The target, a bacterial PD(D/E)XK endonuclease domain-containing protein: MEKIKREMLGIASEFAVASELGRRNIYAQPTFGHQKRTDLLIFNDTGNLLRVEAKGKQGTQWPNCKGISDRNSILVLVDFKAKEDIERPDFYILTLDDWLEFLQSVLQRFPNKGIEIDSDNCPVWTKQVKNGKPYMGCGITVKDVAHHKEKWDKIQALLK

The starting design, a 91-residue minibinder: SALTEAALEKMLRNLERLAKQLWRWRKRDRERDGDDDFTPEAIAELILQIAERWVRRRYGPEQAASPLGLEGIMRRVRRFLRRVLRRLARQ

A model of the two together, with the target as the first chain:
Amino acid sequence: MEKIKREMLGIASEFAVASELGRRNIYAQPTFGHQKRTDLLIFNDTGNLLRVEAKGKQGTQWPNCKGISDRNSILVLVDFKAKEDIERPDFYILTLDDWLEFLQSVLQRFPNKGIEIDSDNCPVWTKQVKNGKPYMGCGITVKDVAHHKEKWDKIQALLK
Amino acid sequence: SALTEAALEKMLRNLERLAKQLWRWRKRDRERDGDDDFTPEAIAELILQIAERWVRRRYGPEQAASPLGLEGIMRRVRRFLRRVLRRLARQ
Repeated sequence: MEKIKREMLGIASEFAVASELGRRNIYAQPTFGHQKRTDLLIFNDTGNLLRVEAKGKQGTQWPNCKGISDRNSILVLVDFKAKEDIERPDFYILTLDDWLEFLQSVLQRFPNKGIEIDSDNCPVWTKQVKNGKPYMGCGITVKDVAHHKEKWDKIQALLK
Repeated sequence: SALTEAALEKMLRNLERLAKQLWRWRKRDRERDGDDDFTPEAIAELILQIAERWVRRRYGPEQAASPLGLEGIMRRVRRFLRRVLRRLARQ
């Protein structure tokens, strides 16, 4: 049995990210489900706007990640695997450029799977069709994103 | 100090940019993931929460003592956002 129930994993991930941002003097407004792929909104005095999606895992990978659609979007991957209650989870911060780099690696690893990148930068697996719809998204492992660990400065730089 | 008319106008322009971006993300998310029960009114309420926090942090006690008051400022923000979101919904 997983330590954190599936529905609470999303909540735990969202607030863990908000806490880390708060510790860095960045207020991130929770949307509480009012914006489907936006868990947190950051809006500063100069009018810079970022939306943040937080995805958590307890297993070996973050499943079904649909990525980053524009330069005002940030993906924070949160890893609770093998963490005790008193420990911080691990955080991996991806910008649009980081996501596009990851997508190139996926295309290189799976050249014969019919992967197409849609207009929102989501991988579409055209050869994996269920119920008339191709599989959309990609699983991500820690190995895929290890070099993005704790790179909160990426967010701070975008808000200057 | 209390919120000036110039500062209010600047805040409203920034809030309009926020509304436009949230509307664009909503439109894209609906096209990609199907129906989204996020309404123009829900967007307005989210933006109002952000605006109220911003006003309270910067202008709190002094704005509360001004003739316009915090309630007056927020009524103007709400009216403005209603107009912006109505316009965006027609596009």

The site centered on target strands carrying the hydrophobic L41, F43 and L49 and the charged D39 and R51. Around them lay loops bearing Y27, Q29 to R37, N44 to G47, K66 to N72, and D120. The binder's first helix lay across the strands, while its second helix and the connecting loop faced the stretch from target Y27 to Q35. All structures here were computed, and effects on binding were inferred from those models rather than measured.

In round 1, W25I/R53K made the binder less sticky toward the target in the prediction. Binder W25, on helix 1, had rested against target L49, R51 and N72 and hydrogen-bonded to D70, while binder R53, on helix 2, had touched target Y27. Isoleucine has neither tryptophan's broad ring nor its hydrogen-bond donor, which may have mattered, but the variant could not be placed reliably, so its contacts were unknown.

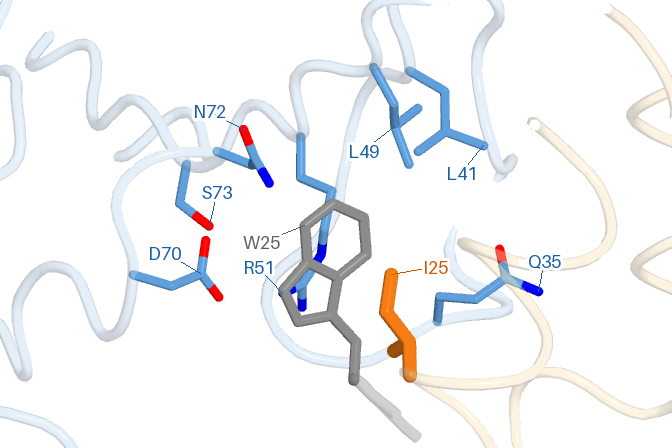
W25I near target L49, R51, D70 and N72, with the old side chain gray, the new one orange and target residues blue. These views use one predicted model apiece and draw its polar contacts as dashes; some don't hold up in repeat predictions, and the text doesn't count them.

Round 2 brought W25F/F38Y, predicted to be looser than the current lead, which was still the starting design. Phenylalanine kept a ring at binder position 25 but could not donate to target D70. Binder F38, in the loop, had leaned on target H34 and Q35. Again no trustworthy complex emerged, leaving the loss of tryptophan a suspect only.

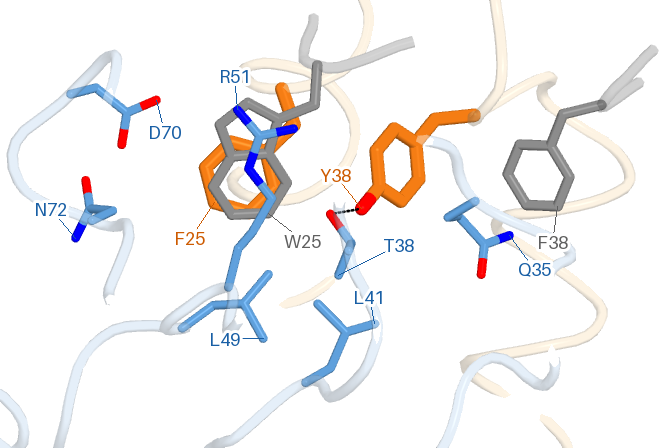
W25F/F38Y with target Q35, L41, L49, R51, D70 and N72.

Round 3 modeled F38Y/I43M, which appeared to enhance binding, and both edits were carried forward. Binder Y38 gave up steady contact with target H34 and Q35, and position 43 on helix 2 stayed clear of the target, so the edited side chains did not explain the gain. Nearby, binder N14 found a hydrogen bond to the target's D45 backbone, while binder R17 let go of target G47.

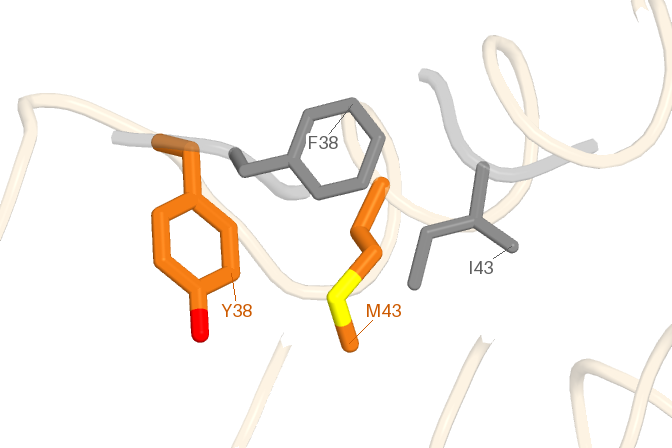
F38Y/I43M, with the old binder laid onto the new pose and no target residue near enough to draw.

In round 4, L15I/Q21K left the binder far less sticky in the model. On helix 1, L15 had touched target F43, whereas I15 did not; K21 still lay against target L49, as Q21 had. Binder L18 also slipped off L49, and binder N14 lost its bond to target D45. A beta-branched residue and a new charge may have disturbed the helix's fit on this greasy patch.

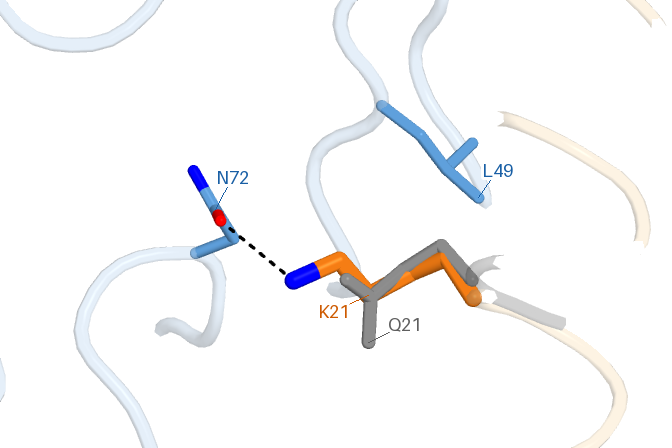
Q21K with target L49 and N72.

L18Y/L46E, in round 5, was predicted to be far tighter than the current lead and replaced it. Binder L18 had touched target F43 and L49. Tyrosine kept both, extended to G47 and N48, and hydrogen-bonded to the N44 backbone, a plausible benefit of a ring tipped with a hydroxyl where hydrophobic strands meet a turn. On helix 2, position 46 shifted from target H34 to G33, and binder W25 spread onto target L41 and L50. The two edits' shares were not separable.

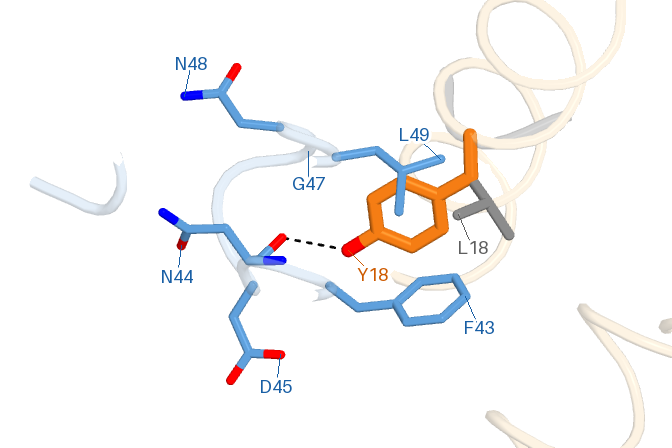
L18Y with target F43, N44, D45, G47, N48 and L49.

The model for round 6 carried K10P/W25F/D33E/E46I, and binding appeared greatly impaired. Binder F25 retained target L49 and R51 but lost L41, L50, N72 and the hydrogen bond to D70. E33 kept the salt bridge to target R37, while I46 left target G33. Binder K10 had only grazed target D45, but proline could have distorted helix 1. The smaller footprint at position 25 was thus one of several possible causes.

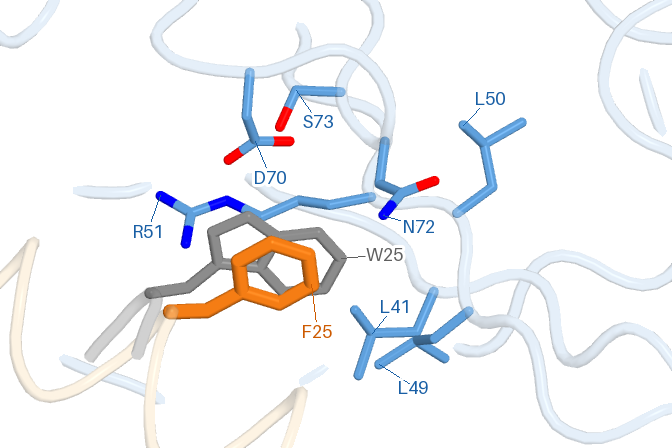
W25F with target L41, L49, L50, R51, D70 and N72.

In round 7, D29Q/D33Y made the binder no more or less sticky by prediction, and the lead stayed. On helix 1, D29 had formed salt bridges with target R37 and R51, and D33 with R37. Q29 merely brushed R37, while Y33 lay against target K36 and R37. New ring packing, and relief of the repulsion between binder D29 and target D39, may have offset the lost bridges.

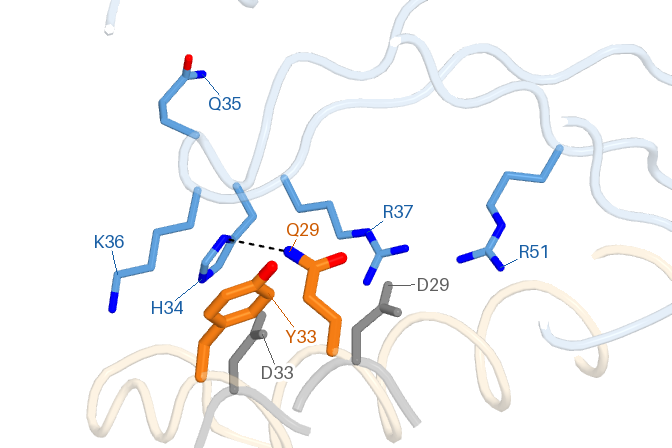
D29Q/D33Y with target H34, Q35, K36, R37 and R51.

Round 8 introduced D29E/W54P, computed to be far looser than the current lead. Binder E29 preserved the bridges to target R37 and R51, and P54 still touched target F43, as W54 had. With those partners unchanged, a likely cause was proline straining helix 2 while removing a large ring. Binder N14 and Y18 also came away from target G47.

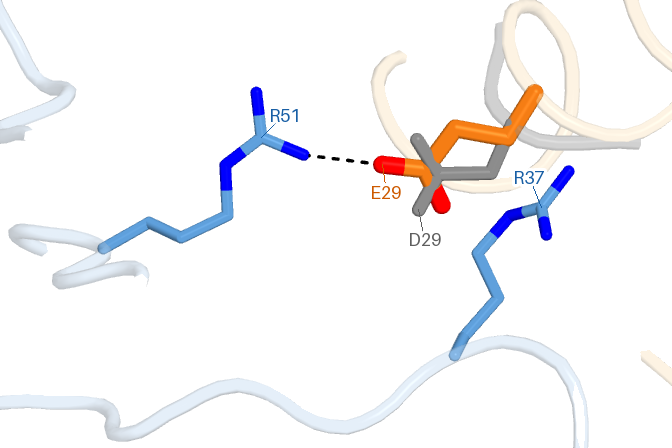
D29E with target R37 and R51.

Round 9 modeled R32Q/Y38F/E46M/R57L, which appeared to weaken binding greatly. Binder R32, late in helix 1, had leaned on target K66 and paired with D120; neutral glutamine only skimmed R37 and D120. Binder Y38 had by now settled on target H34 and Q35, and F38 kept just H34. M46 moved from target G33 to T31, and L57 stayed on target Y27. The missing salt bridge may have contributed, but no edit was isolated.

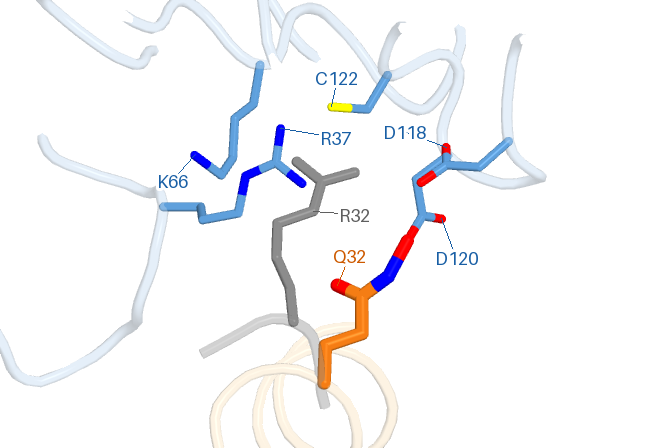
R32Q with target R37, K66, D118 and D120.

In round 10, D33R/E46M rendered the modeled binder much less sticky. Reversing the charge at binder position 33 replaced a salt bridge to target R37 with a like-charge encounter, and binder R26 lost its bridge to target D39. M46 traded target G33 for T31 and L41, but that hydrophobic contact did not rescue the design. Repulsion from the basic loop was a reasonable explanation.

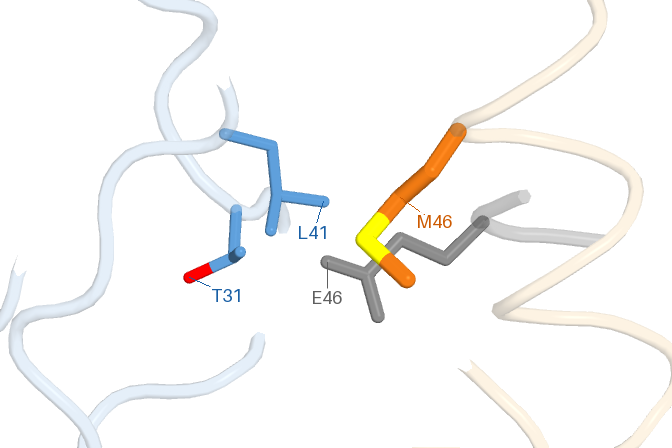
E46M with target T31 and L41, the old binder laid onto the new pose.

Y18M/R28Y/Y38N/R53L, in round 11, came out far looser than the current lead in the prediction. Binder M18 held target F43 and L49 but lost G47, N48 and the N44 backbone bond. Y28, on helix 1, still touched target S69 and D120, without arginine's hydrogen bond to S69 or its bridges to D70 and D120. N38 hardly reached target H34, and L53 could not bond to the target's P30 backbone as R53 had. Polar anchors had disappeared on both helices at once.

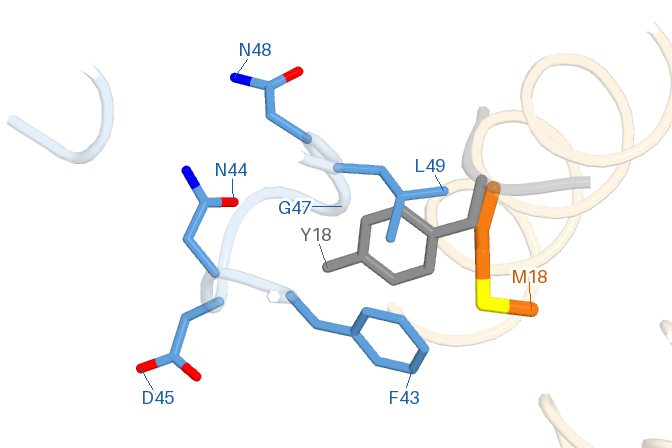
Y18M with target F43, N44, G47, N48 and L49.

Round 12 modeled Y18M/R28K/Y38F/E46L, and binding appeared severely impaired. Binder M18 shed the same contacts as before. K28 kept a bridge to target D120 but not to D70, and left S69, suggesting that charge alone did not replace arginine's forked tip. F38 gained a backbone hydrogen bond with target H34, and L46 reached target Q29 and L41, without making up the difference.

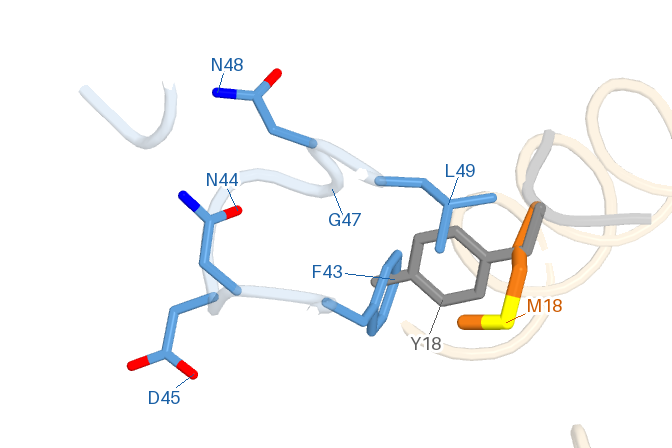
Y18M with target F43, N44, D45, G47, N48 and L49.

In round 13, A51L/W54Y/Q63M/L88A made the binder stickier in the prediction, and this design became the current lead. On helix 2, A51 had made no steady contact, whereas the longer leucine reached target F43, and Y54 stayed on that ring as W54 had. Binder positions 63 and 88 remained off the interface, and binder D33 gained a bridge to target K66. Fuller burial of F43 was a plausible reason, though the edits were only tested together.

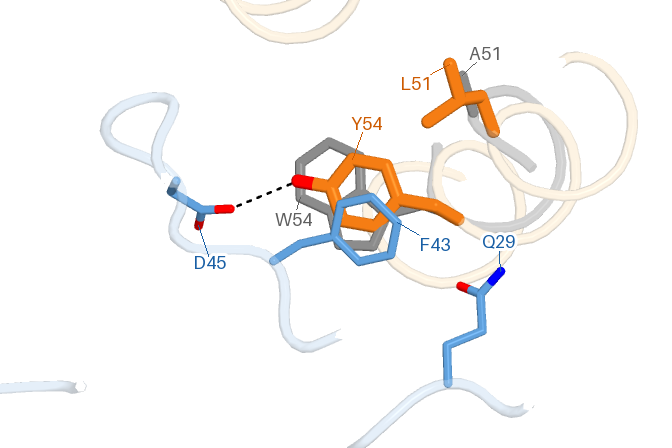
W54Y/A51L with target Q29, F43 and D45.

Round 14 brought Y54K/R57G, expected to be looser than the current lead. Binder K54 still touched target F43, but offered a flexible, charged chain in place of an aromatic face. G57 lost arginine's contact with target Y27, and glycine may also have loosened helix 2.

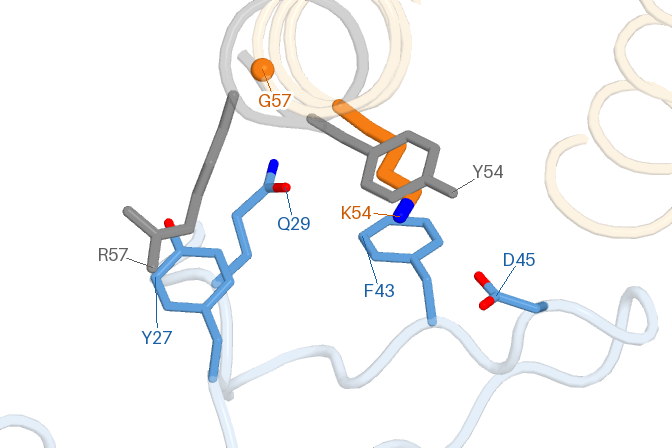
Y54K/R57G with target Y27, Q29, F43 and D45.

The round 15 model carried Y38I/L48V, which appeared to impair binding. In the binder's loop, I38 lost the tyrosine's contact with target H34; position 48 on helix 2 made no steady contact either way. Binder R28 lost its bridge to target D70, and I50 left target L41. Since Y38 had also lacked steady contact in round 3, these wider shifts may have mattered as much as the missing ring.

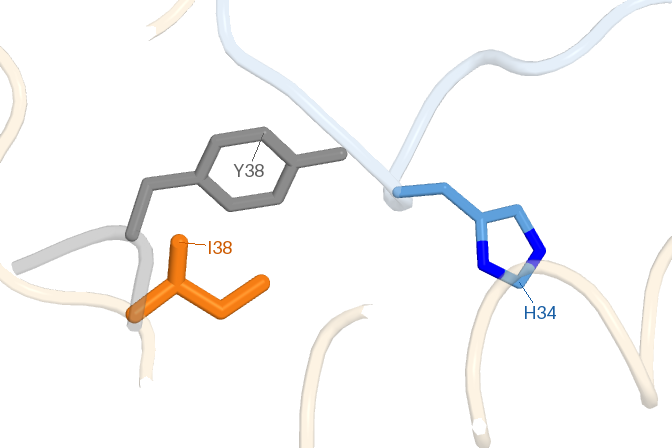
Y38I with target H34.

In round 16, K10G/R32M/D33E/Y54D lowered the binder's predicted stickiness. Binder M32 lay against target K66, without arginine's bond to that backbone or its contact with D120. E33 kept the bridge to target R37 but lost K36 and K66. D54 set a carboxylate against hydrophobic target F43, probably a poor match, and G10 gave up a faint contact with target D45.

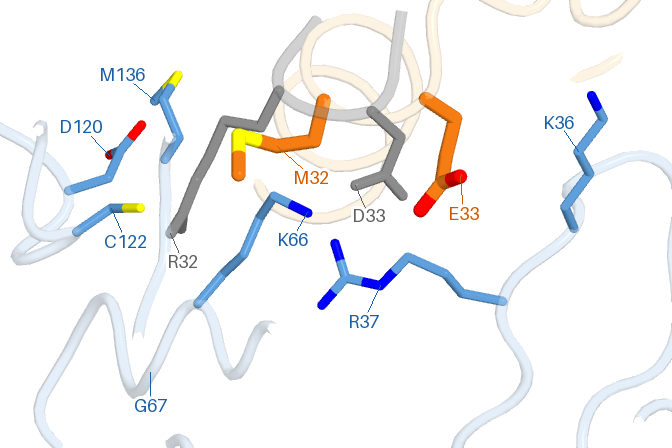
R32M/D33E with target K36, R37, K66 and D120.

D33A/R58I, in round 17, was computed to be far looser than the current lead. Binder A33 lost the packing on target K36 and R37 and the bridges to R37 and K66; unlike the earlier tyrosine, it offered nothing in exchange. On helix 2, I58 touched target Y27 instead of pairing with D45. The binder adopted a different pose, perhaps because both charged anchors went together.

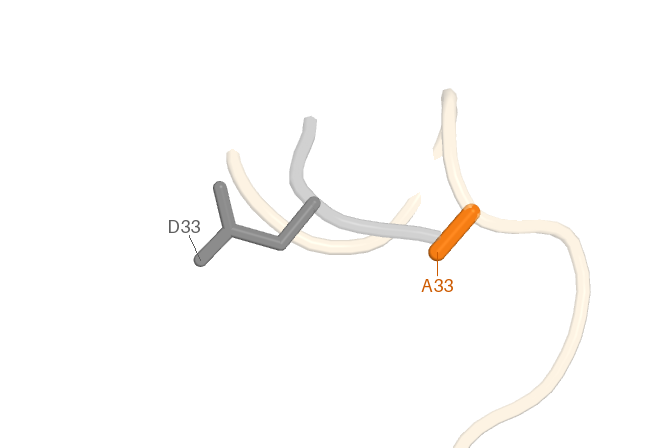
D33A, with the old binder laid onto the new pose and no target residue near enough to draw.

Round 18 modeled N14L/D29G, and binding appeared to weaken. Binder N14 had hydrogen-bonded to the target's D45 backbone and touched G47, whereas leucine only grazed D45. G29 abandoned target R37 and R51, and binder D33 also lost its bridge to R37. These lost polar contacts, or glycine's flexibility within helix 1, could have accounted for the drop.

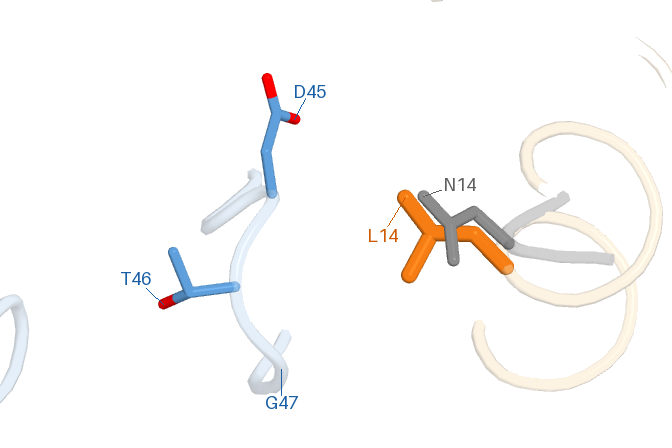
N14L with target D45, T46 and G47.

The best design overall was the round 13 lead, carrying L18Y/F38Y/I43M/L46E/A51L/W54Y/Q63M/L88A. Its interface was modeled with confidence, and it was predicted to bind far better than the starting design.

Its sequence: SALTEAALEKMLRNLERYAKQLWRWRKRDRERDGDDDYTPEAMAEEILQILERYVRRRYGPEMAASPLGLEGIMRRVRRFLRRVLRRAARQ

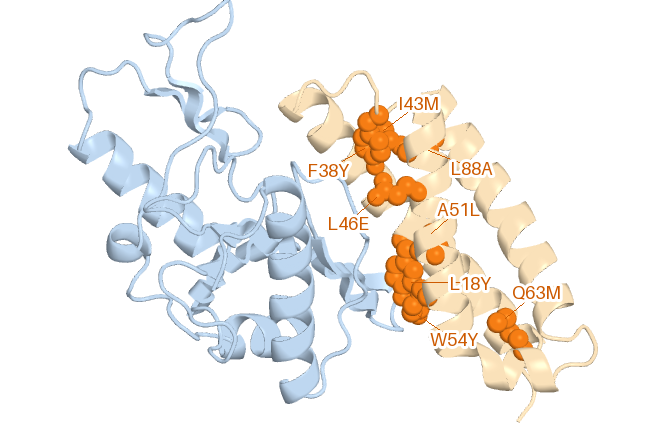
The final complex, with the target pale blue, the binder pale orange and side chains differing from the start as orange spheres.

The predictions favored a binder that covered the target's hydrophobic L41, F43 and L49, using L22, I50, L51 and an aromatic residue at 54. They especially favored rings that could also hydrogen-bond: binder Y18 reaching the target's N44 backbone, and W25 reaching target D70. Around that core, the preferred design placed N14 and R58 by target D45, R28 by target S69 and D70, R32 by target K66 and D120, and R53 by the target's P30 backbone. Acids at binder positions 29 and 33 suited target R37, R51 and K66, although glutamine and tyrosine together did about as well.

The predictions disfavored designs that replaced binder Y18 or W25, put a positive charge at 33 or any charge at 54, or introduced proline or glycine into the contacting helices. Designs swapping binder E46 for a hydrophobic residue also fared poorly, despite the glutamate's sparse contacts. Because every round combined edits, these preferences remained inferences about individual positions.